Nanobody variants against an SIS domain-containing protein

The target is an SIS domain-containing protein from Alphaproteobacteria. The site spans two helical segments, a strand and the neighbouring loops.

Target sequence: MTSSFTTMLLTALALLDKSTPDCNILSNEADRLLPELHHWASQQPIAERIVFVGSGALTHIARESALKIMELTGGKTPVLWDSALGFRHGPKSFVTPQTHVISLISSDPYTACYDNDLANELCSQFPTITQTTIGPGPGADIRIKTDLPDHWNAVLYVLAAQVLSVHWSAALGLNVDDPFAGQGTLTRVVSGVKLYPPEDA

Starting nanobody sequence: QWQLVESGGGLVQAGGSLRLSCTASGFTIDDAKMGWYRQTAGNEREWVAMINMYDYIEYADSVKGRFTISRDNAKNTVYLQMNSLKPEDTAVYYCAARDKLSSPQSWGQGTPVTVSS

Predicted structure:
Amino acid sequence: MTSSFTTMLLTALALLDKSTPDCNILSNEADRLLPELHHWASQQPIAERIVFVGSGALTHIARESALKIMELTGGKTPVLWDSALGFRHGPKSFVTPQTHVISLISSDPYTACYDNDLANELCSQFPTITQTTIGPGPGADIRIKTDLPDHWNAVLYVLAAQVLSVHWSAALGLNVDDPFAGQGTLTRVVSGVKLYPPEDA
Amino acid sequence: QWQLVESGGGLVQAGGSLRLSCTASGFTIDDAKMGWYRQTAGNEREWVAMINMYDYIEYADSVKGRFTISRDNAKNTVYLQMNSLKPEDTAVYYCAARDKLSSPQSWGQGTPVTVSS
């Protein structure tokens, strides 16, 4: 399932986006990021609740990230996803003092300002929550080191949720395979997809 | 164990300036996201400023242009320079810290600031 989503997304983006990036950029960054994500995830106690928040294209990635948590924990960890605007004005009653909020920060500098403002505001309202920001900008706790726009970086954001889900599933004693064991998962998926740049794009 | 000690608070006239300090022990601030918050009696804490381990800085709208956050890694200390103070800035100011791997914040004891008009 994890490999299928990534492969389908990369194939769709290559067919639709005439500015196709070198797939080695994504696979190299995934390989760099994966050990960092495993270390980070190993330090995260299973949250009482977890929320993924993202703007624009990242709203869809927040949804996919929440689904990975639900799937791999067997629904034992309550999870929500939301857009940044919806979360700011919507039902924050889901947030408890032991909630983990993961904020996806856009590669677009204008959008990133609002994404970061929300993350800082949450600490004012909920001083005991766990927060993690993920994105390419210098403000992120976990930095994605590419110059790519959000729709191409999507697979890297999802990787964080996938790694966290594997660690929490194992901590819950659930019988789950780690599809990333032994080598970079994005590298295997990207290597198996032949990408052709659009002619005269 | 992570510990944070604020200092530099006090009484100041409106329009005046204060410099708050937050000295950390038990960790190095160059691996931490550091912030300043403030709280008046009976209200929730309000975020004021943040500086992360990469020197990225953000301010709340209410203090932009008046407050400056900075850090000195050699002294393991974060500062908040507060200029053009207003009576509305009267609060207890708290230093907060977290790293990217352990996200619940550690808090200092707070330093009171009173701005008289």

Residues are numbered sequentially along each chain, not by an antibody scheme. All structures and binding changes are computed from modelled interfaces, and none is measured.

The first design carries Pro104Glu in CDR3, and predicted binding is greatly reduced from the start, which serves as the initial baseline. The proline only grazes target Thr128, Ile129 and Thr130. The variant cannot be placed reliably on the target, so contacts do not explain the loss.

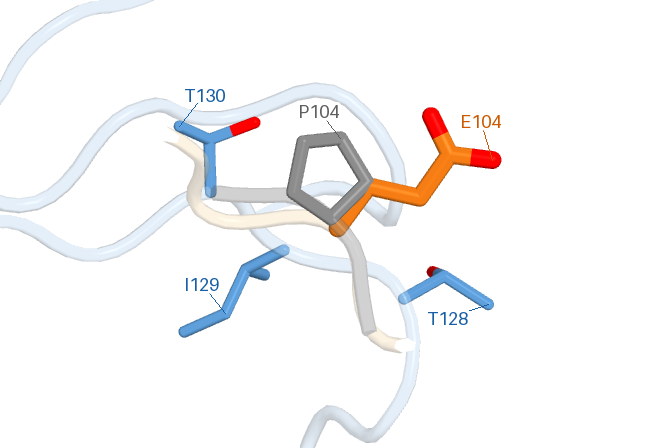
Pro104Glu laid onto the earlier pose, with the old side chain in gray, the new one in orange and target Thr128, Ile129 and Thr130 in blue. Each close-up shows one of several predicted models, with close polar atoms joined by dashes; the description keeps to bonds found in a majority of the models.

Tyr54Arg/Arg98Tyr also greatly reduces predicted binding, leaving no dependable pose. Tyr54 in CDR2 lies at the fringe of the site, whereas Arg98 in CDR3 forms a salt bridge with target Asp141, rests against Gln131 and hydrogen-bonds to its backbone. Losing Arg98 is the likelier cause, although this design does not separate the edits.

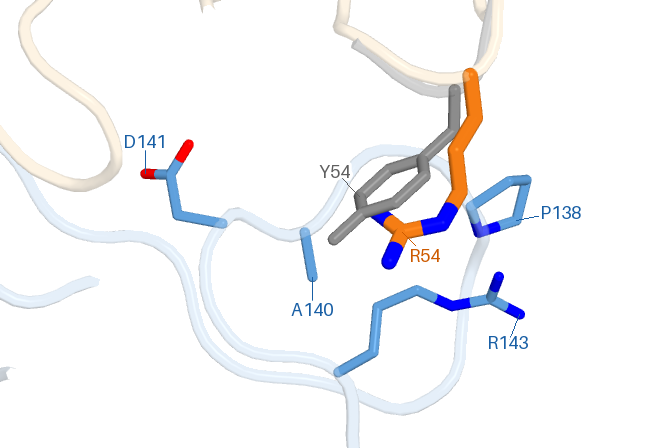
Tyr54Arg laid onto the earlier pose, near target Pro138, Ala140, Asp141 and Arg143.

With Pro104Lys, predicted binding is improved, and this design becomes the baseline. The lysine only brushes target Pro97 and Thr128 to Thr130, but the binder's Ser103 gains hydrogen bonds to the Gln131 backbone and to Thr132. Binder Glu58 loses both a bond to target Asn120 and a close approach to the like-charged Asp117. Removing proline may let CDR3 settle against the strand, but glutamate removes it too, so charge probably matters as well.

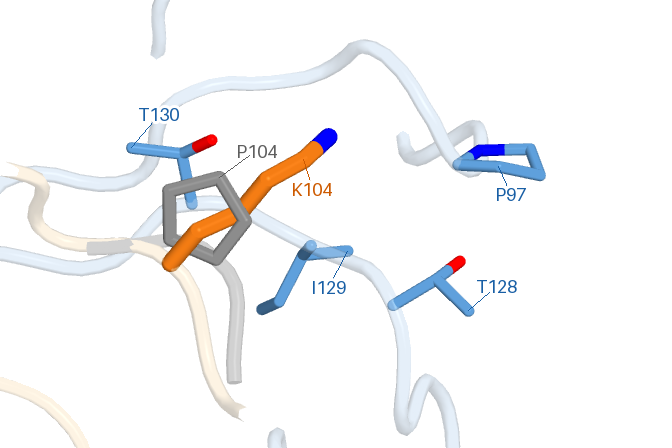
Pro104Lys beside target Pro97, Thr128, Ile129 and Thr130.

Lys33Arg in CDR1 improves predicted binding and is carried forward. The lysine scarcely reaches target Asn120, Gly139 and Asp141, while the arginine bonds to the Gly139 backbone and forms a salt bridge with Asp141. Its longer reach and several hydrogen-bond donors plausibly suit this acidic loop.

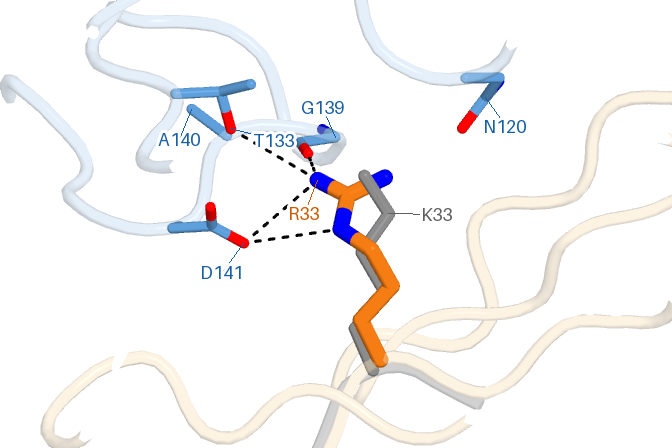
Lys33Arg with target Asn120, Gly139 and Asp141.

Leu101Asp in CDR3 leaves predicted binding essentially unchanged, and leucine stays. The aspartate gives up packing against target Trp40 but keeps the contact with His39 and the main-chain bond to Gln44. A new hydrogen bond to His39 may offset the lost nonpolar contact.

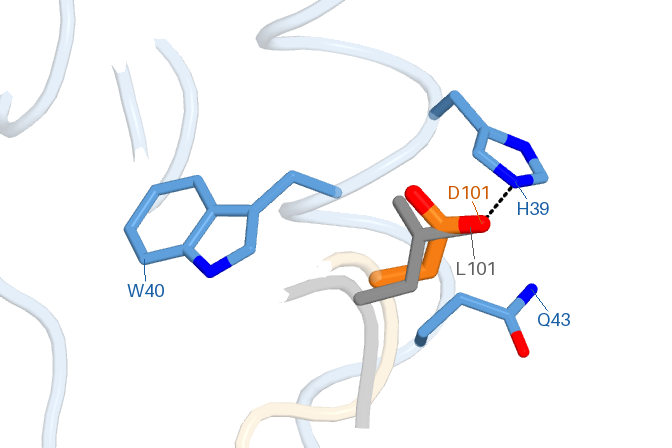
Leu101Asp with target His39, Trp40 and Gln43.

When Arg98Ser is made alone, predicted binding is greatly reduced, and no reliable pose emerges. A short, neutral serine cannot reproduce the salt bridge to target Asp141 and is unlikely to reach Gln131, which supports reading Arg98 as an anchor.

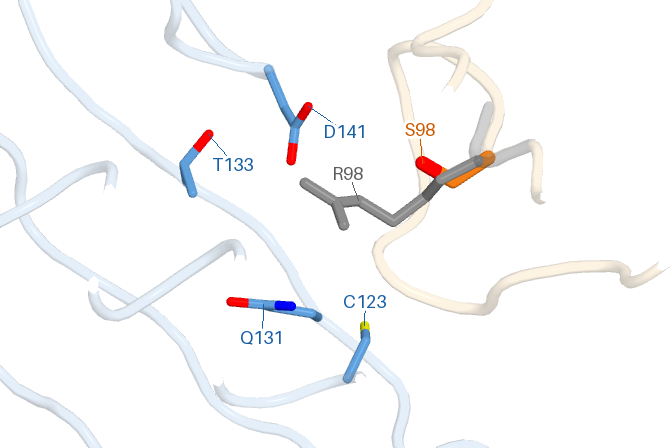
Arg98Ser laid onto the earlier pose, near target Cys123, Gln131, Thr133 and Asp141.

Ser103Gly in CDR3 gives improved predicted binding and joins the baseline. The serine's hydrogen bonds to target Trp40, Gln44 and Thr132 disappear, while the backbone pairing with Gln131 remains. Elsewhere, binder Glu58 gains a bond to target Asn116, and binder Glu44 loses contact with Gln125. A close main-chain fit to the strand may be worth more here than side-chain bonds.

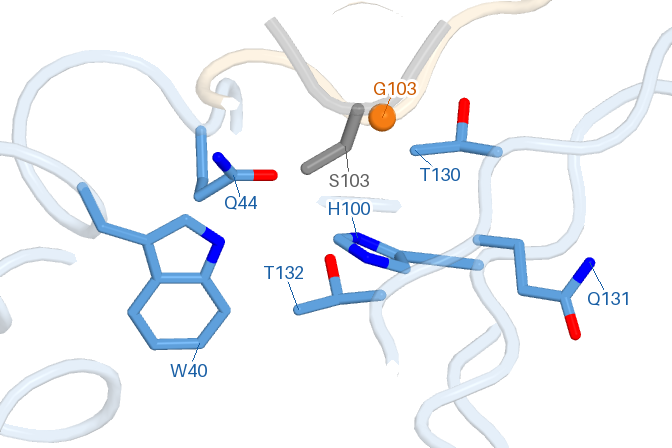
Ser103Gly with target Trp40, Gln44, Gln131 and Thr132.

After Ser102Tyr in CDR3, predicted binding is about unchanged, and the edit is not kept. The serine hardly engages the target, whereas the ring lies against target Pro45. Binder Leu101 also gains contact with Trp40, and Lys104 bonds to the Thr128 backbone, but these additions bring no evident benefit.

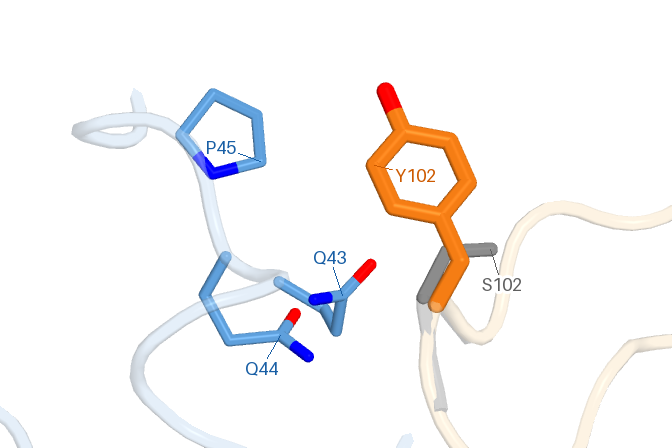
Ser102Tyr with target Gln43, Gln44 and Pro45.

Tyr56Arg in CDR2 reduces predicted binding. The tyrosine lies against target Pro138 and Gly139, while the arginine merely skims Asn116. A flat ring probably covers this proline-glycine surface better than a flexible, charged chain, and new packing by binder Lys100 and Leu101 does not compensate.

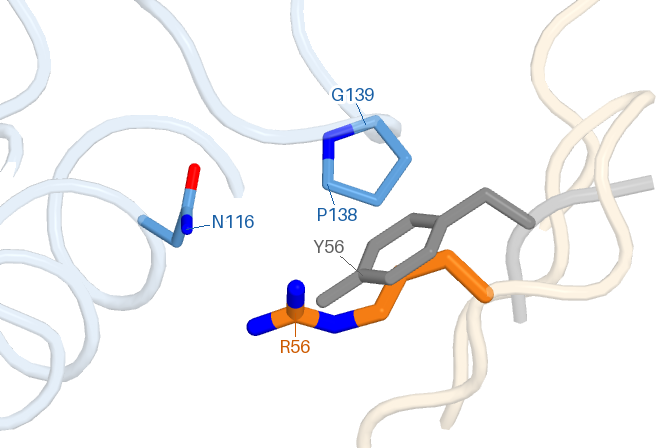
Tyr56Arg with target Asn116, Pro138 and Gly139.

For Glu58Asn in CDR2, predicted binding is effectively unchanged, so the baseline stands. The glutamate touches and hydrogen-bonds to target Asn116, and the asparagine bonds to Asp117 instead, apparently an even exchange along the helix.

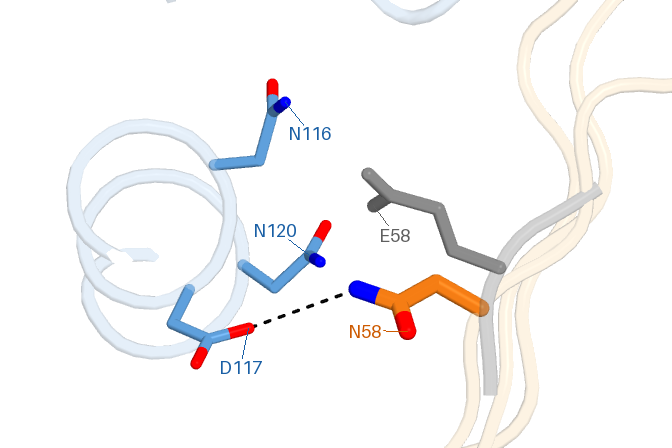
Glu58Asn with target Asn116, Asp117 and Asn120.

The Arg33Ile/Tyr56Pro design shows greatly reduced predicted binding and has no trustworthy pose. It removes both the arginine that bonds to target Asn120 and the Gly139 backbone and the ring that covers Pro138 and Gly139. Proline may also distort CDR2, but the loss cannot be assigned to either edit.

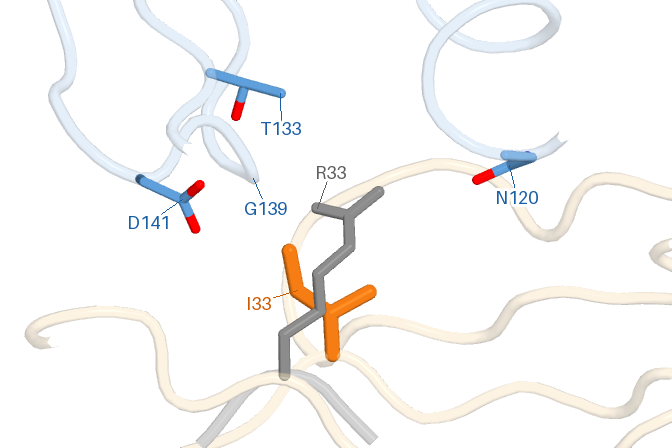
Arg33Ile with target Asn120, Thr133, Gly139 and Asp141.

Glu58Asp leaves predicted binding about unchanged and is not adopted. The shorter acid loses the bond and packing with target Asn116 and finds no stable partner, while binder Glu44 regains contact with Gln125. Position 58 therefore seems to contribute little.

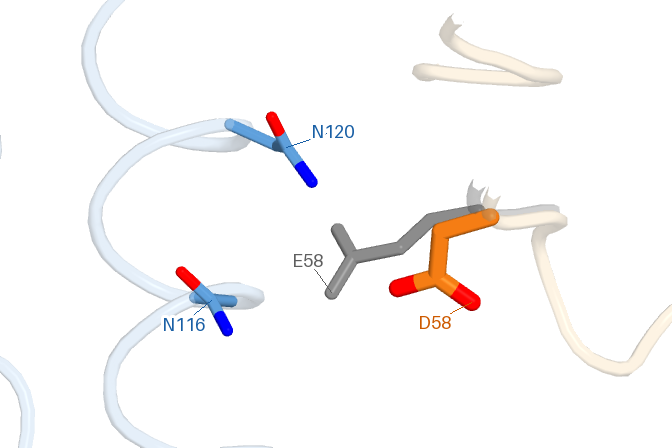
Glu58Asp with target Asn116 and Asn120.

With Arg33Tyr, predicted binding is greatly reduced. The tyrosine still hydrogen-bonds to target Asn120, and binder Leu101 gains packing against Trp40, but the bond to the Gly139 backbone is lost. That bond and a positive charge near Asp141 are probably what make arginine valuable, since the original lysine offers the charge without the bond.

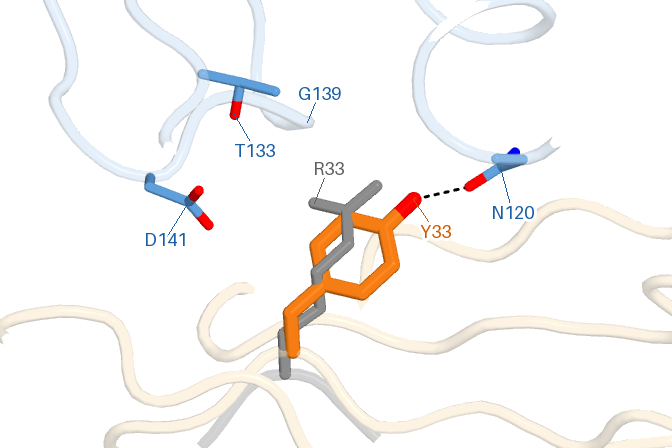
Arg33Tyr with target Asn120, Thr133, Gly139 and Asp141.

Tyr54Asp/Gln105Trp improves predicted binding, and both edits enter the baseline. Position 54 only grazes target Pro138 before and after. In CDR3, Gln105 rests against target Cys123, whereas the tryptophan spans Cys123 and Gln131 and hydrogen-bonds to the latter. Binder Tyr37 trades contact with Ser124 for a bond to the Asn120 backbone, Lys100 gains contact with Asp141, and Arg33 loses its bond to Asn120. The broad indole is the likelier source of the gain, though neither edit is tested alone.

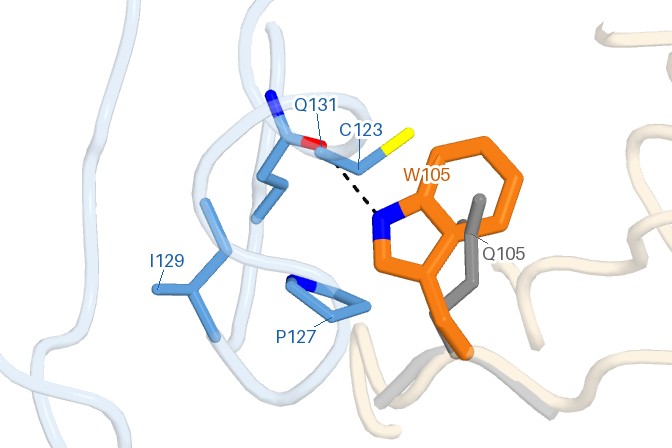
Gln105Trp with target Cys123, Pro127, Ile129 and Gln131.

In the Glu58Ser/Leu101Ala design, predicted binding is roughly unchanged, and neither edit is kept. The serine retains a bond to target Asn120 but loses Asn116. The alanine keeps the main-chain bond to Gln44 while losing the packing against His39, Trp40 and Gln43. New contacts from the binder's framework residues Glu44 and Trp47 may compensate, or both replaced side chains may matter little.

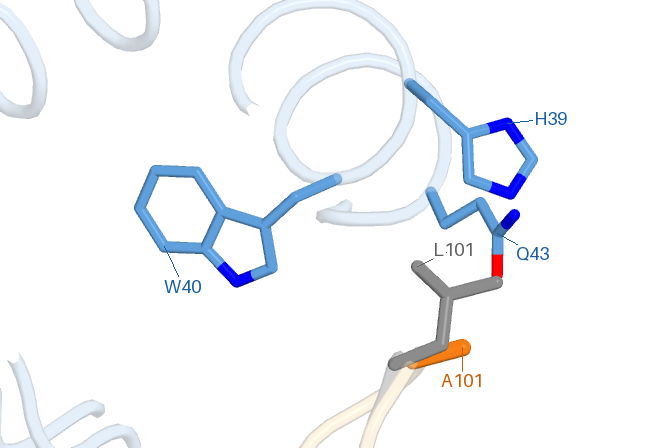
Leu101Ala with target His39, Trp40 and Gln43.

Gly103Glu reduces predicted binding. The glutamate keeps the backbone pairing with target Gln131 and adds bonds to Trp40 and Thr132, but it brings a negative charge close to Asp141. Binder Arg98 and Lys104 gain bonds to the target backbone, while Lys100 loses its packing against Asp141 and Trp105 against Gln131. Repulsion and crowding plausibly outweigh the added bonds.

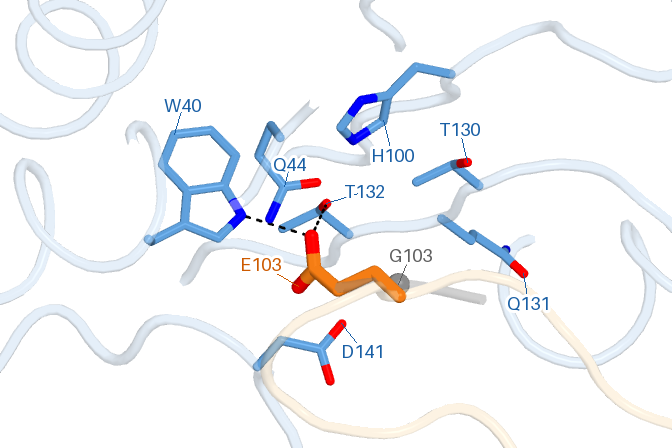
Gly103Glu with target Trp40, Gln131, Thr132 and Asp141.

The best design overall carries Lys33Arg/Tyr54Asp/Ser103Gly/Pro104Lys/Gln105Trp. Its predicted binding is greatly improved over the start, and its interface is modelled with confidence.

Final nanobody sequence: QWQLVESGGGLVQAGGSLRLSCTASGFTIDDARMGWYRQTAGNEREWVAMINMDDYIEYADSVKGRFTISRDNAKNTVYLQMNSLKPEDTAVYYCAARDKLSGKWSWGQGTPVTVSS

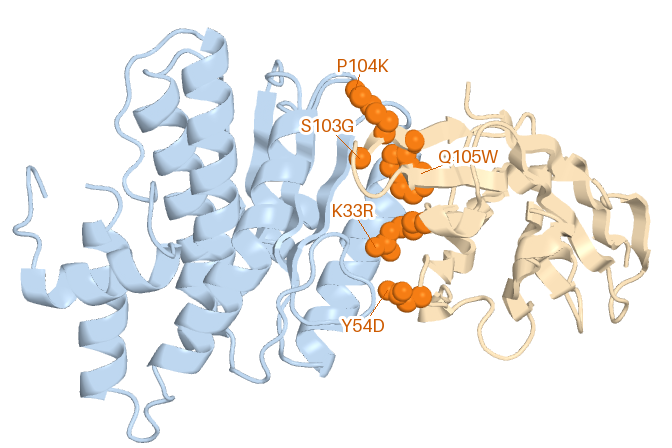
The final complex, with the target in pale blue, the binder in pale orange and the side chains that differ from the start as orange spheres.

Against this target, the predictions favor arginines at binder positions 33 and 98, both paired with target Asp141, and an aromatic ring at 56 over Pro138 and Gly139. Along the target strand, they favor glycine at 103 for backbone pairing with Gln131, lysine at 104 beside Thr130, and probably tryptophan at 105 across Cys123 and Gln131. The binder's framework aromatics Tyr37, Trp47 and Trp107 cover the target from Asn120 to Pro127, although no edit tests them. Binder positions 58, 101 and 102 tolerate the replacements tried. The predictions disfavor replacing either arginine, removing the ring at 56 and placing glutamate at 103 or 104.